The feature that stands out at this site is a glutamate on a strand: an acidic side chain with a nonpolar, partly aromatic surface close by. An antibody binding here has to answer its charge and cover its neighbors. The target is a fatty acid-binding protein-like protein from Leptinotarsa decemlineata, the Colorado potato beetle, and the sequence shown may be one domain of it. The binder is an antibody Fv.

Target: MVQISGRYQHVENVNFFELLKKTGATDEQASAGDKTRAIMTVALDGDRVRIKLEGFGEDIENHFVLGQESDEKLQKGIVSKTTVTKEGDTLKFVAKENGSETYSRLYKFTDSGLEVIMNLEGFEAKRIYKRL

Starting binder, H: then L: VH: EVQLVESGGGLVQPGGSLRLSCAASGFTFSNANSHWVRQATGKGLEWVSGINPFGYENYPDSVKGRFTISRENAKNSLYLQMNSLRAGDTAVYYCARHDPKHKGLFNLMAVWGQGTTVTVSS VL: DIQMTQSPSTLSASVGDRVTITCRASQSISDELAWYQQKPGKAPKLLIYKASTLESGVPSRFSGSGSGTEFTLTISSLQPDDFATYYCKQLITARTFGQGTKVEIK

Folding the sequences together gives this model.
């Protein structure tokens, strides 16, 4: 069984620059976002999940209860209506609008770290973290 | 039904400021690329600002440094703060956004408000 | 920036006519093009996206074609409701619309 609670250091992206560009970021904005190296702290206690992200813009902490829709804080005061579920060593975050998934991500935990797979309206990108 | 309603237009002197608002129903601004587009009388459409789900803001050179786009989550609203207004900013201002049903077409302005009129005149 | 040029600027036509409007991009935009209809005092309405895909609720007499740099909007049989101004827009960025084509009654 993989320990989900822990601290994780961002080390690599896949298609993240391209995702930022696709959603309207300039080359400069996308490059800066792609180069940012963040630390994520994850705490899982029963059905409660706390996720703190530091070093990617404003530091942000979110609290979720598995299976319940909640307000997820994003950068620049943006809020998403997000439901988090857990299947094995994976947490799934889903935002919906008018019945359609608009933003989702999977947090896949392994012995070596955490892979965050993002899907924004069918476009997939990854942020890869190592376990600290 | 998804609807966008602009407000805050009016008459303002050159050099003045004005804040436009766009209220959404049936969806949230936090999950969408959202835009302001203006149209002067008898002229074409001109994009003047956008904000994406990650909070990145964009502006053409004609308004950069004078206009600021923002969101207010509690009111499900998009704003345009317009400073140092000039006669050339006189236009109908529309808010617009993409629709997730088009799957990844973030620059497709699929939903539009009815517009609010800004007149910059001495 | 990607420049979008429409032709003609104004077109006079009668009910029942076949109408064709062209849009040219200054560089290849693949199929990333939308067409909008706008009537006086109203916001633009989406007609076509991805060059040729008809938006839900748009009459089948509207069609789009093209890729790369050359695109057309066709109205196969003009109806009274179709007298309006039409805009193309590239979908690569938020930035540029064509200058518009006004379709007037002859």
């Amino acid at each position: 069984m993989v320990q989900i609670s822990g601290r994780y250091q961002h080390v690599e992206n896949v298609n993240f620059f391209e995702l930022l560009k696709k959603t309207g970021a300039t080359d400069e904005q996308a490059s800066a976002g792609d180069k940012t190296r963040a630390i994520m702290t994850v705490a899982l206690d029963g059905d409660r999940v706390r996720i703190k992200l530091e070093g990617f813009g404003e530091d942000i902490e979110n609290h979720f209860v598995l299976g319940q829709e909640s307000d997820e804080k994003l950068q620049k005061g943006i809020v998403s209506k997000t439901t988090v579920t857990k299947e094995g060593d994976t947490l799934k975050f889903v935002a919906k609008e008018n019945g359609s998934e608009t933003y989702s991500r999977l947090y896949k935990f392994t012995d070596s770290g955490l892979e965050v797979i993002m899907n924004l309206e069918g476009f997939e990108a990854k942020r890869i973290y190592k376990r600290l | 039904e998804v609807q966008l309603v602009e407000s805050g237009g009016g008459l303002v002197q050159p050099g003045g400021s004005l804040r436009l608002s766009c209220a959404a129903s049936g969806f949230t601004f936090s999950n969408a690329n959202s835009h302001w587009v203006r149209q002067a009388t008898g002229k074409g459409l001109e994009w003047v600002s956008g904000i994406n789900p990650f909070g990145y803001e964009n502006y053409p050179d004609s308004v950069k440094g004078r206009f600021t786009i923002s969101r207010e989550n509690a009111k499900n609203s998009l704003y345009l703060q317009m400073n140092s207004l000039r006669a050339g900013d006189t236009a109908v201002y529309y808010c617009a956004r993409h629709d997730p049903k088009h799957k990844g077409l973030f620059n497709l302005m699929a939903v539009w408000g009815q517009g609010t009129t800004v007149t910059v005149s001495s | 920036d990607i420049q979008m040029t429409q032709s003609p600027s104004t077109l006079s036509a009668s009910v029942g006519d076949r109408v064709t409007i062209t849009c040219r991009a200054s560089q290849s935009i693949s199929d990333e093009l939308a067409w909008y209809q706008q009537k006086p005092g109203k916001a633009p309405k989406l007609l076509i996206y991805k060059a040729s895909t008809l938006e839900s609720g748009v009459p089948s007499r509207f069609s789009g074609s093209g890729s790369g740099t050359e695109f057309t909007l066709t109205i196969s049989s003009l109806q009274p409701d179709d007298f309006a101004t039409y805009y193309c827009k590239q979908l690569i960025t938020a930035r540029t619309f064509g200058q518009g084509t006004k379709v007037e009654i002859k």

Numbering is sequential along each chain. Binder residues carry the prefix H: or L:, and residues without a prefix belong to the target. The structures and binding effects below are believable, but they are computed, not measured.

The glutamate is E97. In the starting model H:R97, in CDR-H3, forms a salt bridge with it, while H:F27 and H:P100 lie against it. Nearby, H:H98 hydrogen-bonds to E121, another acidic residue. On the helical side, H:F54 covers L19, L20 and L120, H:F106 covers K22, T23 and L120, and H:N33 and H:N52 hydrogen-bond to the backbone of T23. All the listed contacts come from the heavy chain.

## Variant 1: H:S30→A / H:N31→Q

These two edits in CDR-H1 leave computed binding essentially unchanged, so the parent sequence stays as it was. H:S30 hydrogen-bonds to the backbone of V79 and rests on that residue; alanine loses the hydrogen bond and keeps only slight contact with I78 and V79. H:N31 hydrogen-bonds to S80, and glutamine keeps that bond while adding one to T102. The longer amide may make up for the lost serine bond.

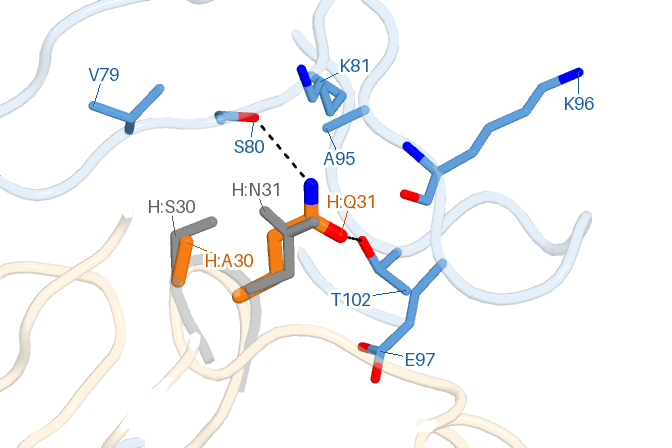
H:S30→A and H:N31→Q, with the old side chains in gray, the new ones in orange and target residues including V79, S80 and T102 in blue. The close-ups each come from a single predicted structure, whose polar contacts are dashed; the text counts only contacts that most of the models share.

## Variant 2: H:Y56→T / H:F106→Y

The pair, one edit in CDR-H2 and one in CDR-H3, is predicted to impair binding, and the parent sequence is kept. H:Y56 lies across L20, A25 and Q29; threonine still touches A25 and Q29 but no longer L20. At H:106, tyrosine contacts the same four residues as phenylalanine: K22, T23, L120 and E121. One likely factor is that threonine, smaller and more polar than tyrosine, covers less of the nonpolar surface, though the two edits are not separated.

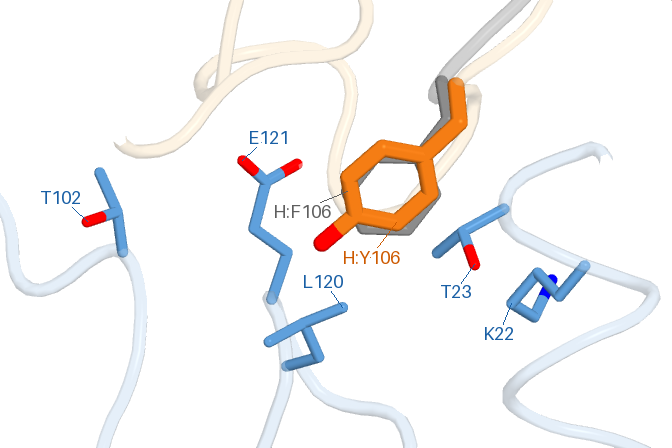
H:F106→Y beside K22, T23, L120 and E121.

## Variant 3: H:P53→L / H:E57→T

With these CDR-H2 edits the variant ranks level with the parent sequence, which is not replaced. H:P53 makes only slight contact with T23, I78 and L120, whereas leucine settles firmly against L120. H:E57 hydrogen-bonds to Q29 through its backbone, and threonine does the same, as a backbone bond can survive a change of side chain. The added leucine contact brings no predicted gain in this pairing.

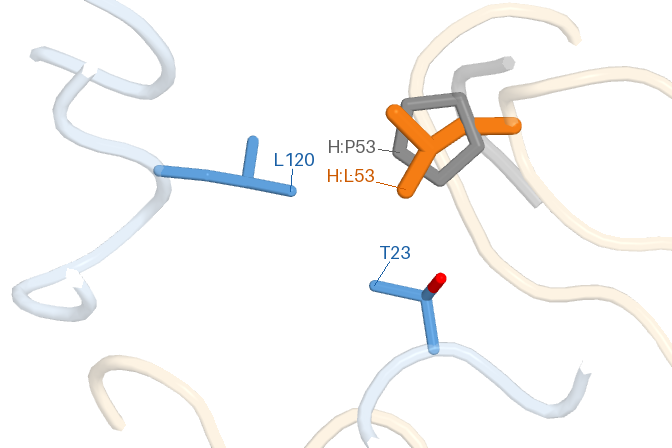
H:P53→L beside T23 and L120.

## Variant 4: H:T28→R / H:Y56→I

The calculation sees no real difference here, and the parent sequence carries on. H:T28, in CDR-H1, sits at the margin of E97; arginine also reaches toward K81 but gains no firm contact with either. Isoleucine at H:56 keeps A25 and Q29 and gives up L20. The hydrogen bond from H:S30 to the backbone of V79 is lost too. Arginine's positive charge suits E97 but not K81, which may be why it adds nothing.

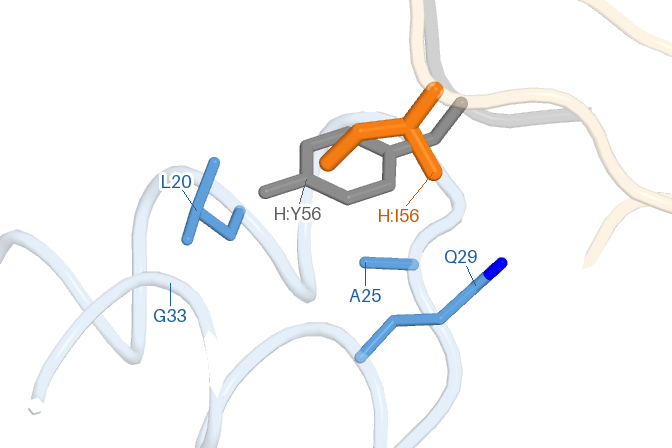
H:Y56→I beside L20, A25, Q29 and G33.

## Variant 5: H:F27→T / H:G104→L

Computed binding goes down by a large margin with this pair, so neither edit is carried forward. H:F27, in CDR-H1, lies against E97; threonine only grazes N98. In CDR-H3, H:G104 hydrogen-bonds to E121 through its backbone. Leucine loses that bond and lies against E121 and F123 instead. A nonpolar side chain is probably a poor exchange for a hydrogen bond to an acidic residue, but the lost phenylalanine may matter as much.

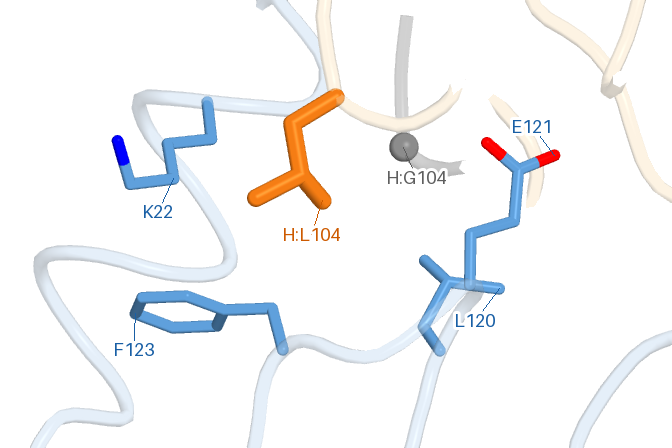
H:G104→L beside K22, L120, E121 and F123.

## Variant 6: H:A32→S / H:P53→L / H:N107→F

This triple edit is predicted to improve binding, and it becomes the new parent sequence. Residue H:32, in CDR-H1, has no steady target contact before or after. Leucine at H:53 now covers L74, Y103 and L120. In CDR-H3, H:N107 only grazes K22, while phenylalanine lies over K22, T23 and G24. The larger nonpolar surface at H:53 and H:107 probably helps, but the share of each edit is unknown.

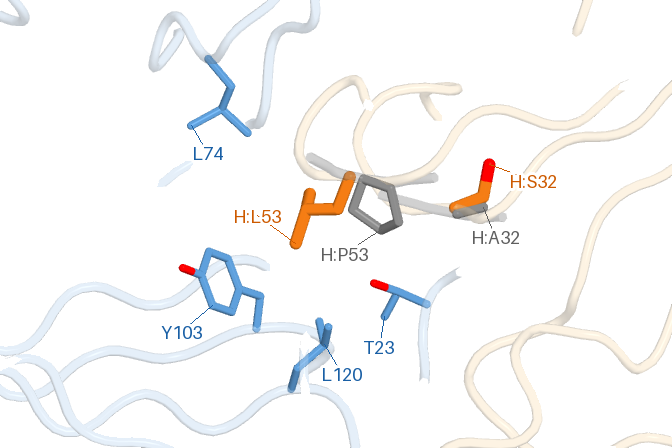
H:P53→L and H:A32→S near T23, L74, Y103 and L120.

## Variant 7: H:S30→A / H:G55→T / H:Y56→D

The modelled interaction gets much weaker, and the parent sequence is retained. Alanine at H:30 rests on I78 and loses the hydrogen bond to V79. Threonine at H:55, in CDR-H2, gains contact with K76, yet the salt bridge between H:E57 and K76 disappears. Aspartate at H:56 still touches A25 and Q29 but not L20. A negative charge suits this largely nonpolar patch badly, which may account for part of the drop.

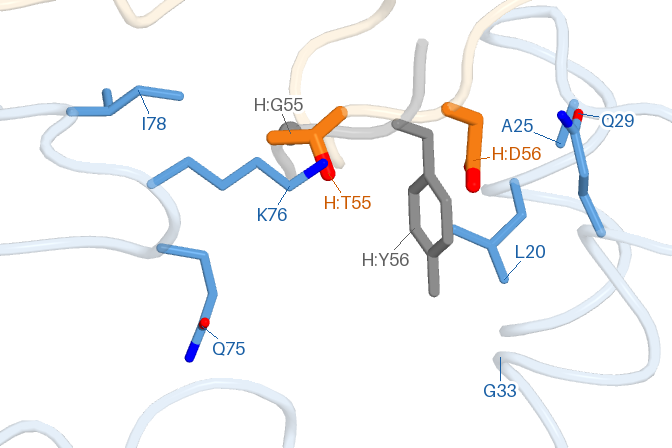
H:Y56→D and H:G55→T near L20, A25, Q29, K76 and I78.

## Variant 8: H:S30→M / H:G55→V

This pair is strongly disfavored by the calculation, and the parent sequence remains in place. Methionine at H:30 spreads over I78, V79 and S80 but cannot make serine's hydrogen bond to the backbone of V79. Valine at H:55 contacts K76 and I78, where glycine made only light contact. Elsewhere, H:P100 loses E97. Contacts are gained as well as lost, and they do not explain so large a drop.

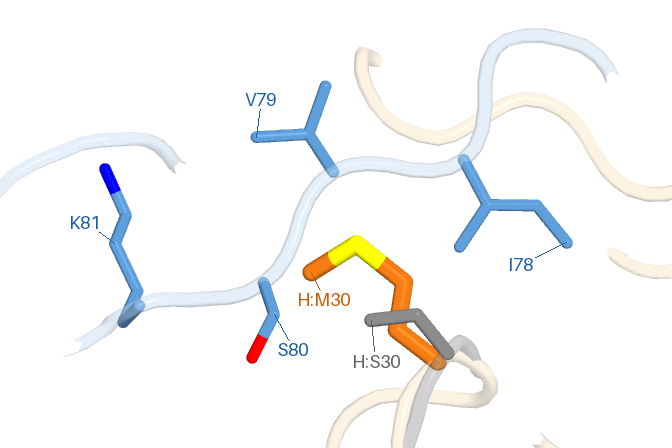
H:S30→M beside I78, V79, S80 and K81.

## Variant 9: H:G26→A / H:Y56→A

The variant ranks worse than the parent sequence, which therefore stands. H:G26, in CDR-H1, just grazes N98, and alanine there has no steady contact. Alanine at H:56 reaches only A25, leaving L20 and Q29 uncovered. H:F27 also loses E97. The short side chain at H:56 probably leaves too much of the target exposed, although the edit at H:26 may contribute.

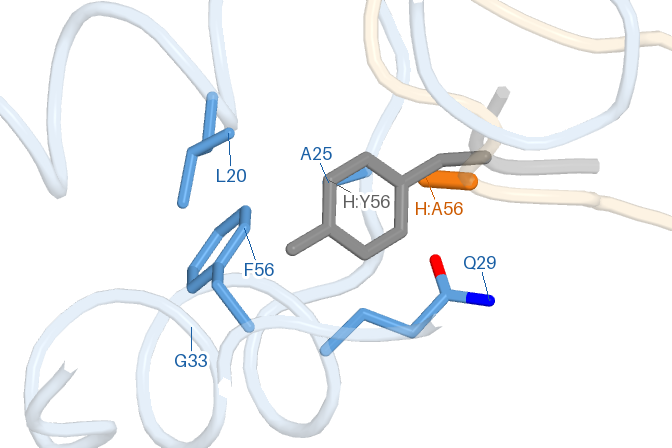
H:Y56→A beside the target's L20, A25, Q29, G33 and F56.

## Variant 10: H:Y56→W / H:F107→Y

Together these aromatic swaps are predicted to impair binding severely, and they are dropped. Tryptophan at H:56 keeps L20, A25 and Q29 and adds G33. Tyrosine at H:107 hydrogen-bonds to the backbone of K21 and G24 but no longer rests on T23. Meanwhile H:N52 loses its hydrogen bond to the T23 side chain, and H:L53 loses Y103. Tryptophan's extra bulk may disturb these neighbors, but that is only a guess.

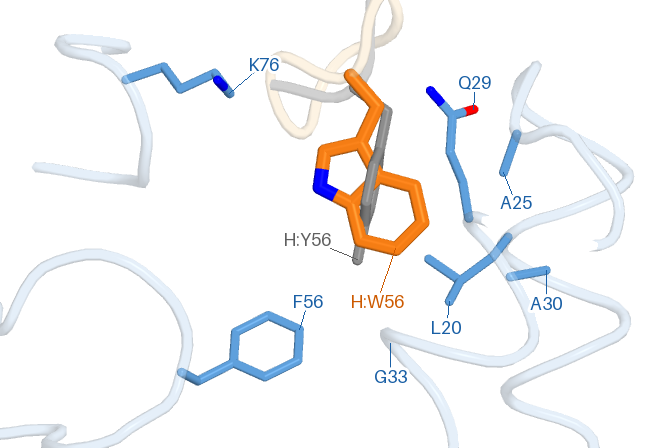
H:Y56→W beside the target's L20, A25, Q29, G33, F56 and K76.

## Variant 11: H:S34→T / H:Y56→I

Computed binding goes up, and both edits pass into the new parent sequence. H:34, in CDR-H1, has no steady target contact with either residue. Isoleucine at H:56 holds A25 and Q29 without L20, H:N58 gains a hydrogen bond to Q29, and H:N31 comes to rest on Y103. In exchange, H:F27 loses E97 and H:S30 loses V79. Isoleucine's nonpolar character fits A25, but the same edit made no difference alongside H:T28→R, so the credit stays open.

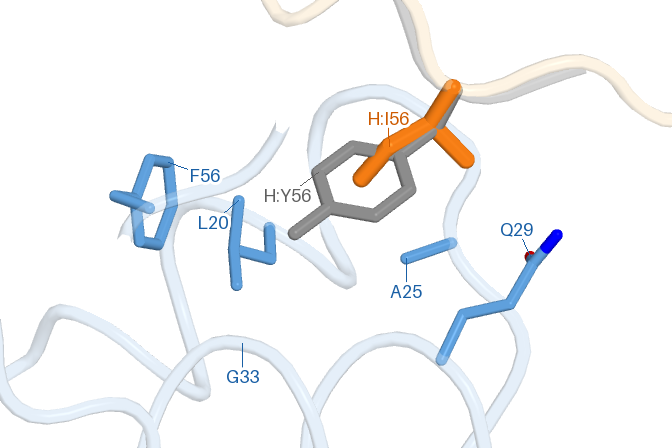
H:Y56→I beside the target's L20, A25, Q29, G33 and F56.

## Variant 12: H:I56→V / H:P100→R

The variant ranks far worse, and the parent sequence is unchanged. Valine at H:56 keeps A25 and Q29. In CDR-H3, H:P100 rests on E97, T102 and E121; arginine keeps the last two and forms a salt bridge with E97. Opposite charges should suit each other here, yet H:L53 loses Y103 and H:E57 loses its salt bridge with K76. The contacts alone do not settle why the drop is so large.

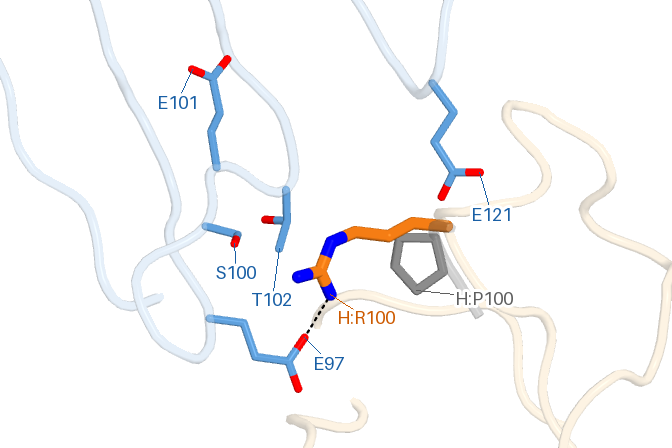
H:P100→R beside E97, S100, E101, T102 and E121.

## Variant 13: H:N31→V / H:M109→I

This pair is favored by the calculation and forms the next parent sequence. H:N31 rests on Y103, and valine does the same. H:109, in CDR-H3, has no steady target contact before or after. Around them, H:T28 gains a backbone hydrogen bond to N98, and H:S30 moves onto E97. Nonpolar valine probably suits the aromatic ring of Y103 better than polar asparagine does, though the edit at H:109 is not ruled out as a contributor.

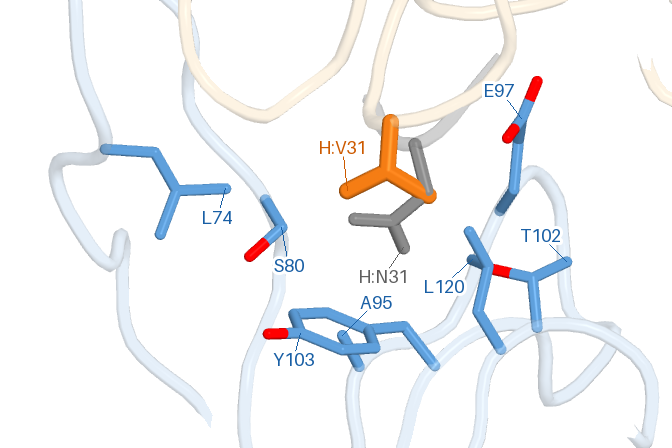
H:N31→V beside L74, S80, E97, Y103 and L120.

## Variant 14: H:T28→S / H:V31→N / H:F107→L

The three edits together make the modelled interaction much weaker, and none is kept. Serine at H:28 loses the backbone hydrogen bond to N98. Asparagine at H:31 still touches Y103 and regains a hydrogen bond to S80. Leucine at H:107 covers only G24, where phenylalanine also covered K22 and T23. Leucine's smaller surface is a plausible part of the loss, but the edits cannot be told apart.

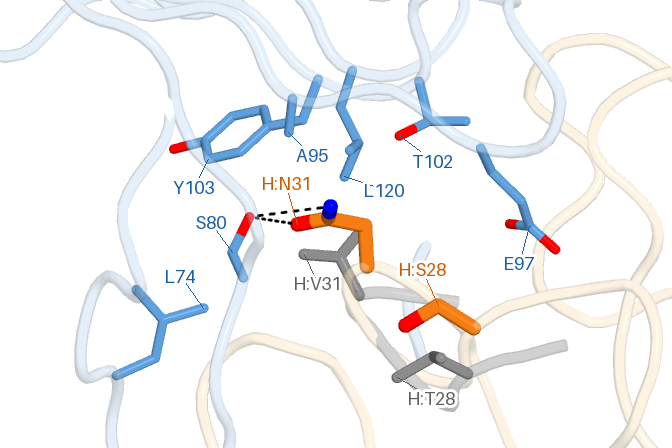
H:V31→N and H:T28→S near S80, E97, T102 and Y103.

## The final sequence

The best design is the parent sequence set by variant 13. It carries H:N31→V, H:A32→S, H:S34→T, H:P53→L, H:Y56→I, H:N107→F and H:M109→I, and its computed binding is far better than that of the starting sequence.

Final binder, H: then L: VH: EVQLVESGGGLVQPGGSLRLSCAASGFTFSVSNTHWVRQATGKGLEWVSGINLFGIENYPDSVKGRFTISRENAKNSLYLQMNSLRAGDTAVYYCARHDPKHKGLFFLIAVWGQGTTVTVSS VL: DIQMTQSPSTLSASVGDRVTITCRASQSISDELAWYQQKPGKAPKLLIYKASTLESGVPSRFSGSGSGTEFTLTISSLQPDDFATYYCKQLITARTFGQGTKVEIK

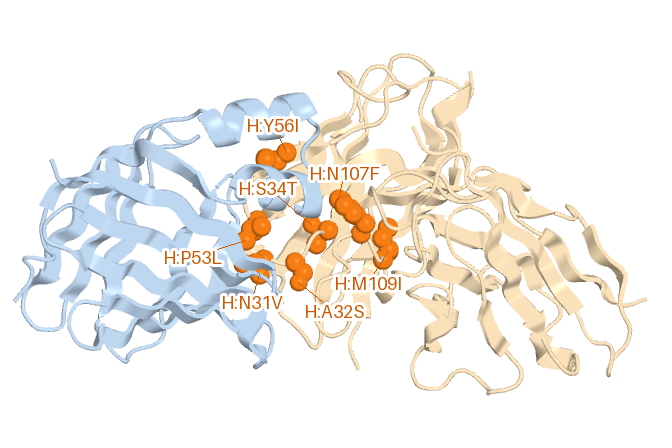
The whole final complex, with the target in pale blue, the binder in pale orange and the side chains that differ from the start as orange spheres.

## What this target wants from a binder

The predictions favor a heavy chain that answers the acidic residues and covers the nonpolar surface between them. H:R97 keeps its salt bridge with E97 and H:H98 its hydrogen bond to E121 in the final model; neither position was varied, so their importance is inferred from contacts alone. H:N33 and H:N52, also unvaried, hold T23 through polar side chains.

Nonpolar side chains look best at several positions. Leucine at H:53 covers Y103 and L120, but it was neutral in one pairing and part of a gain in another. Valine at H:31 suits Y103, while glutamine there was neutral beside H:S30→A. Phenylalanine at H:107 covers K22, T23 and G24; tyrosine and leucine appear there only in variants that lost heavily, each with other edits.

At H:56, isoleucine has the best predictions: neutral once, and once part of a gain. Threonine, alanine, aspartate, tryptophan and valine all appear there in losing variants, always with a partner edit, so avoiding small, charged or very bulky side chains is a reasonable lean rather than a rule.

It also seems wise to keep glycine at H:55 and H:104, phenylalanine at H:27 and proline at H:100, since every variant that changed them fell sharply, though never through a single edit. At H:30, alanine was tolerated once, but methionine came with a large loss despite its added contacts. More contact, or one more salt bridge, does not by itself predict a better binder here.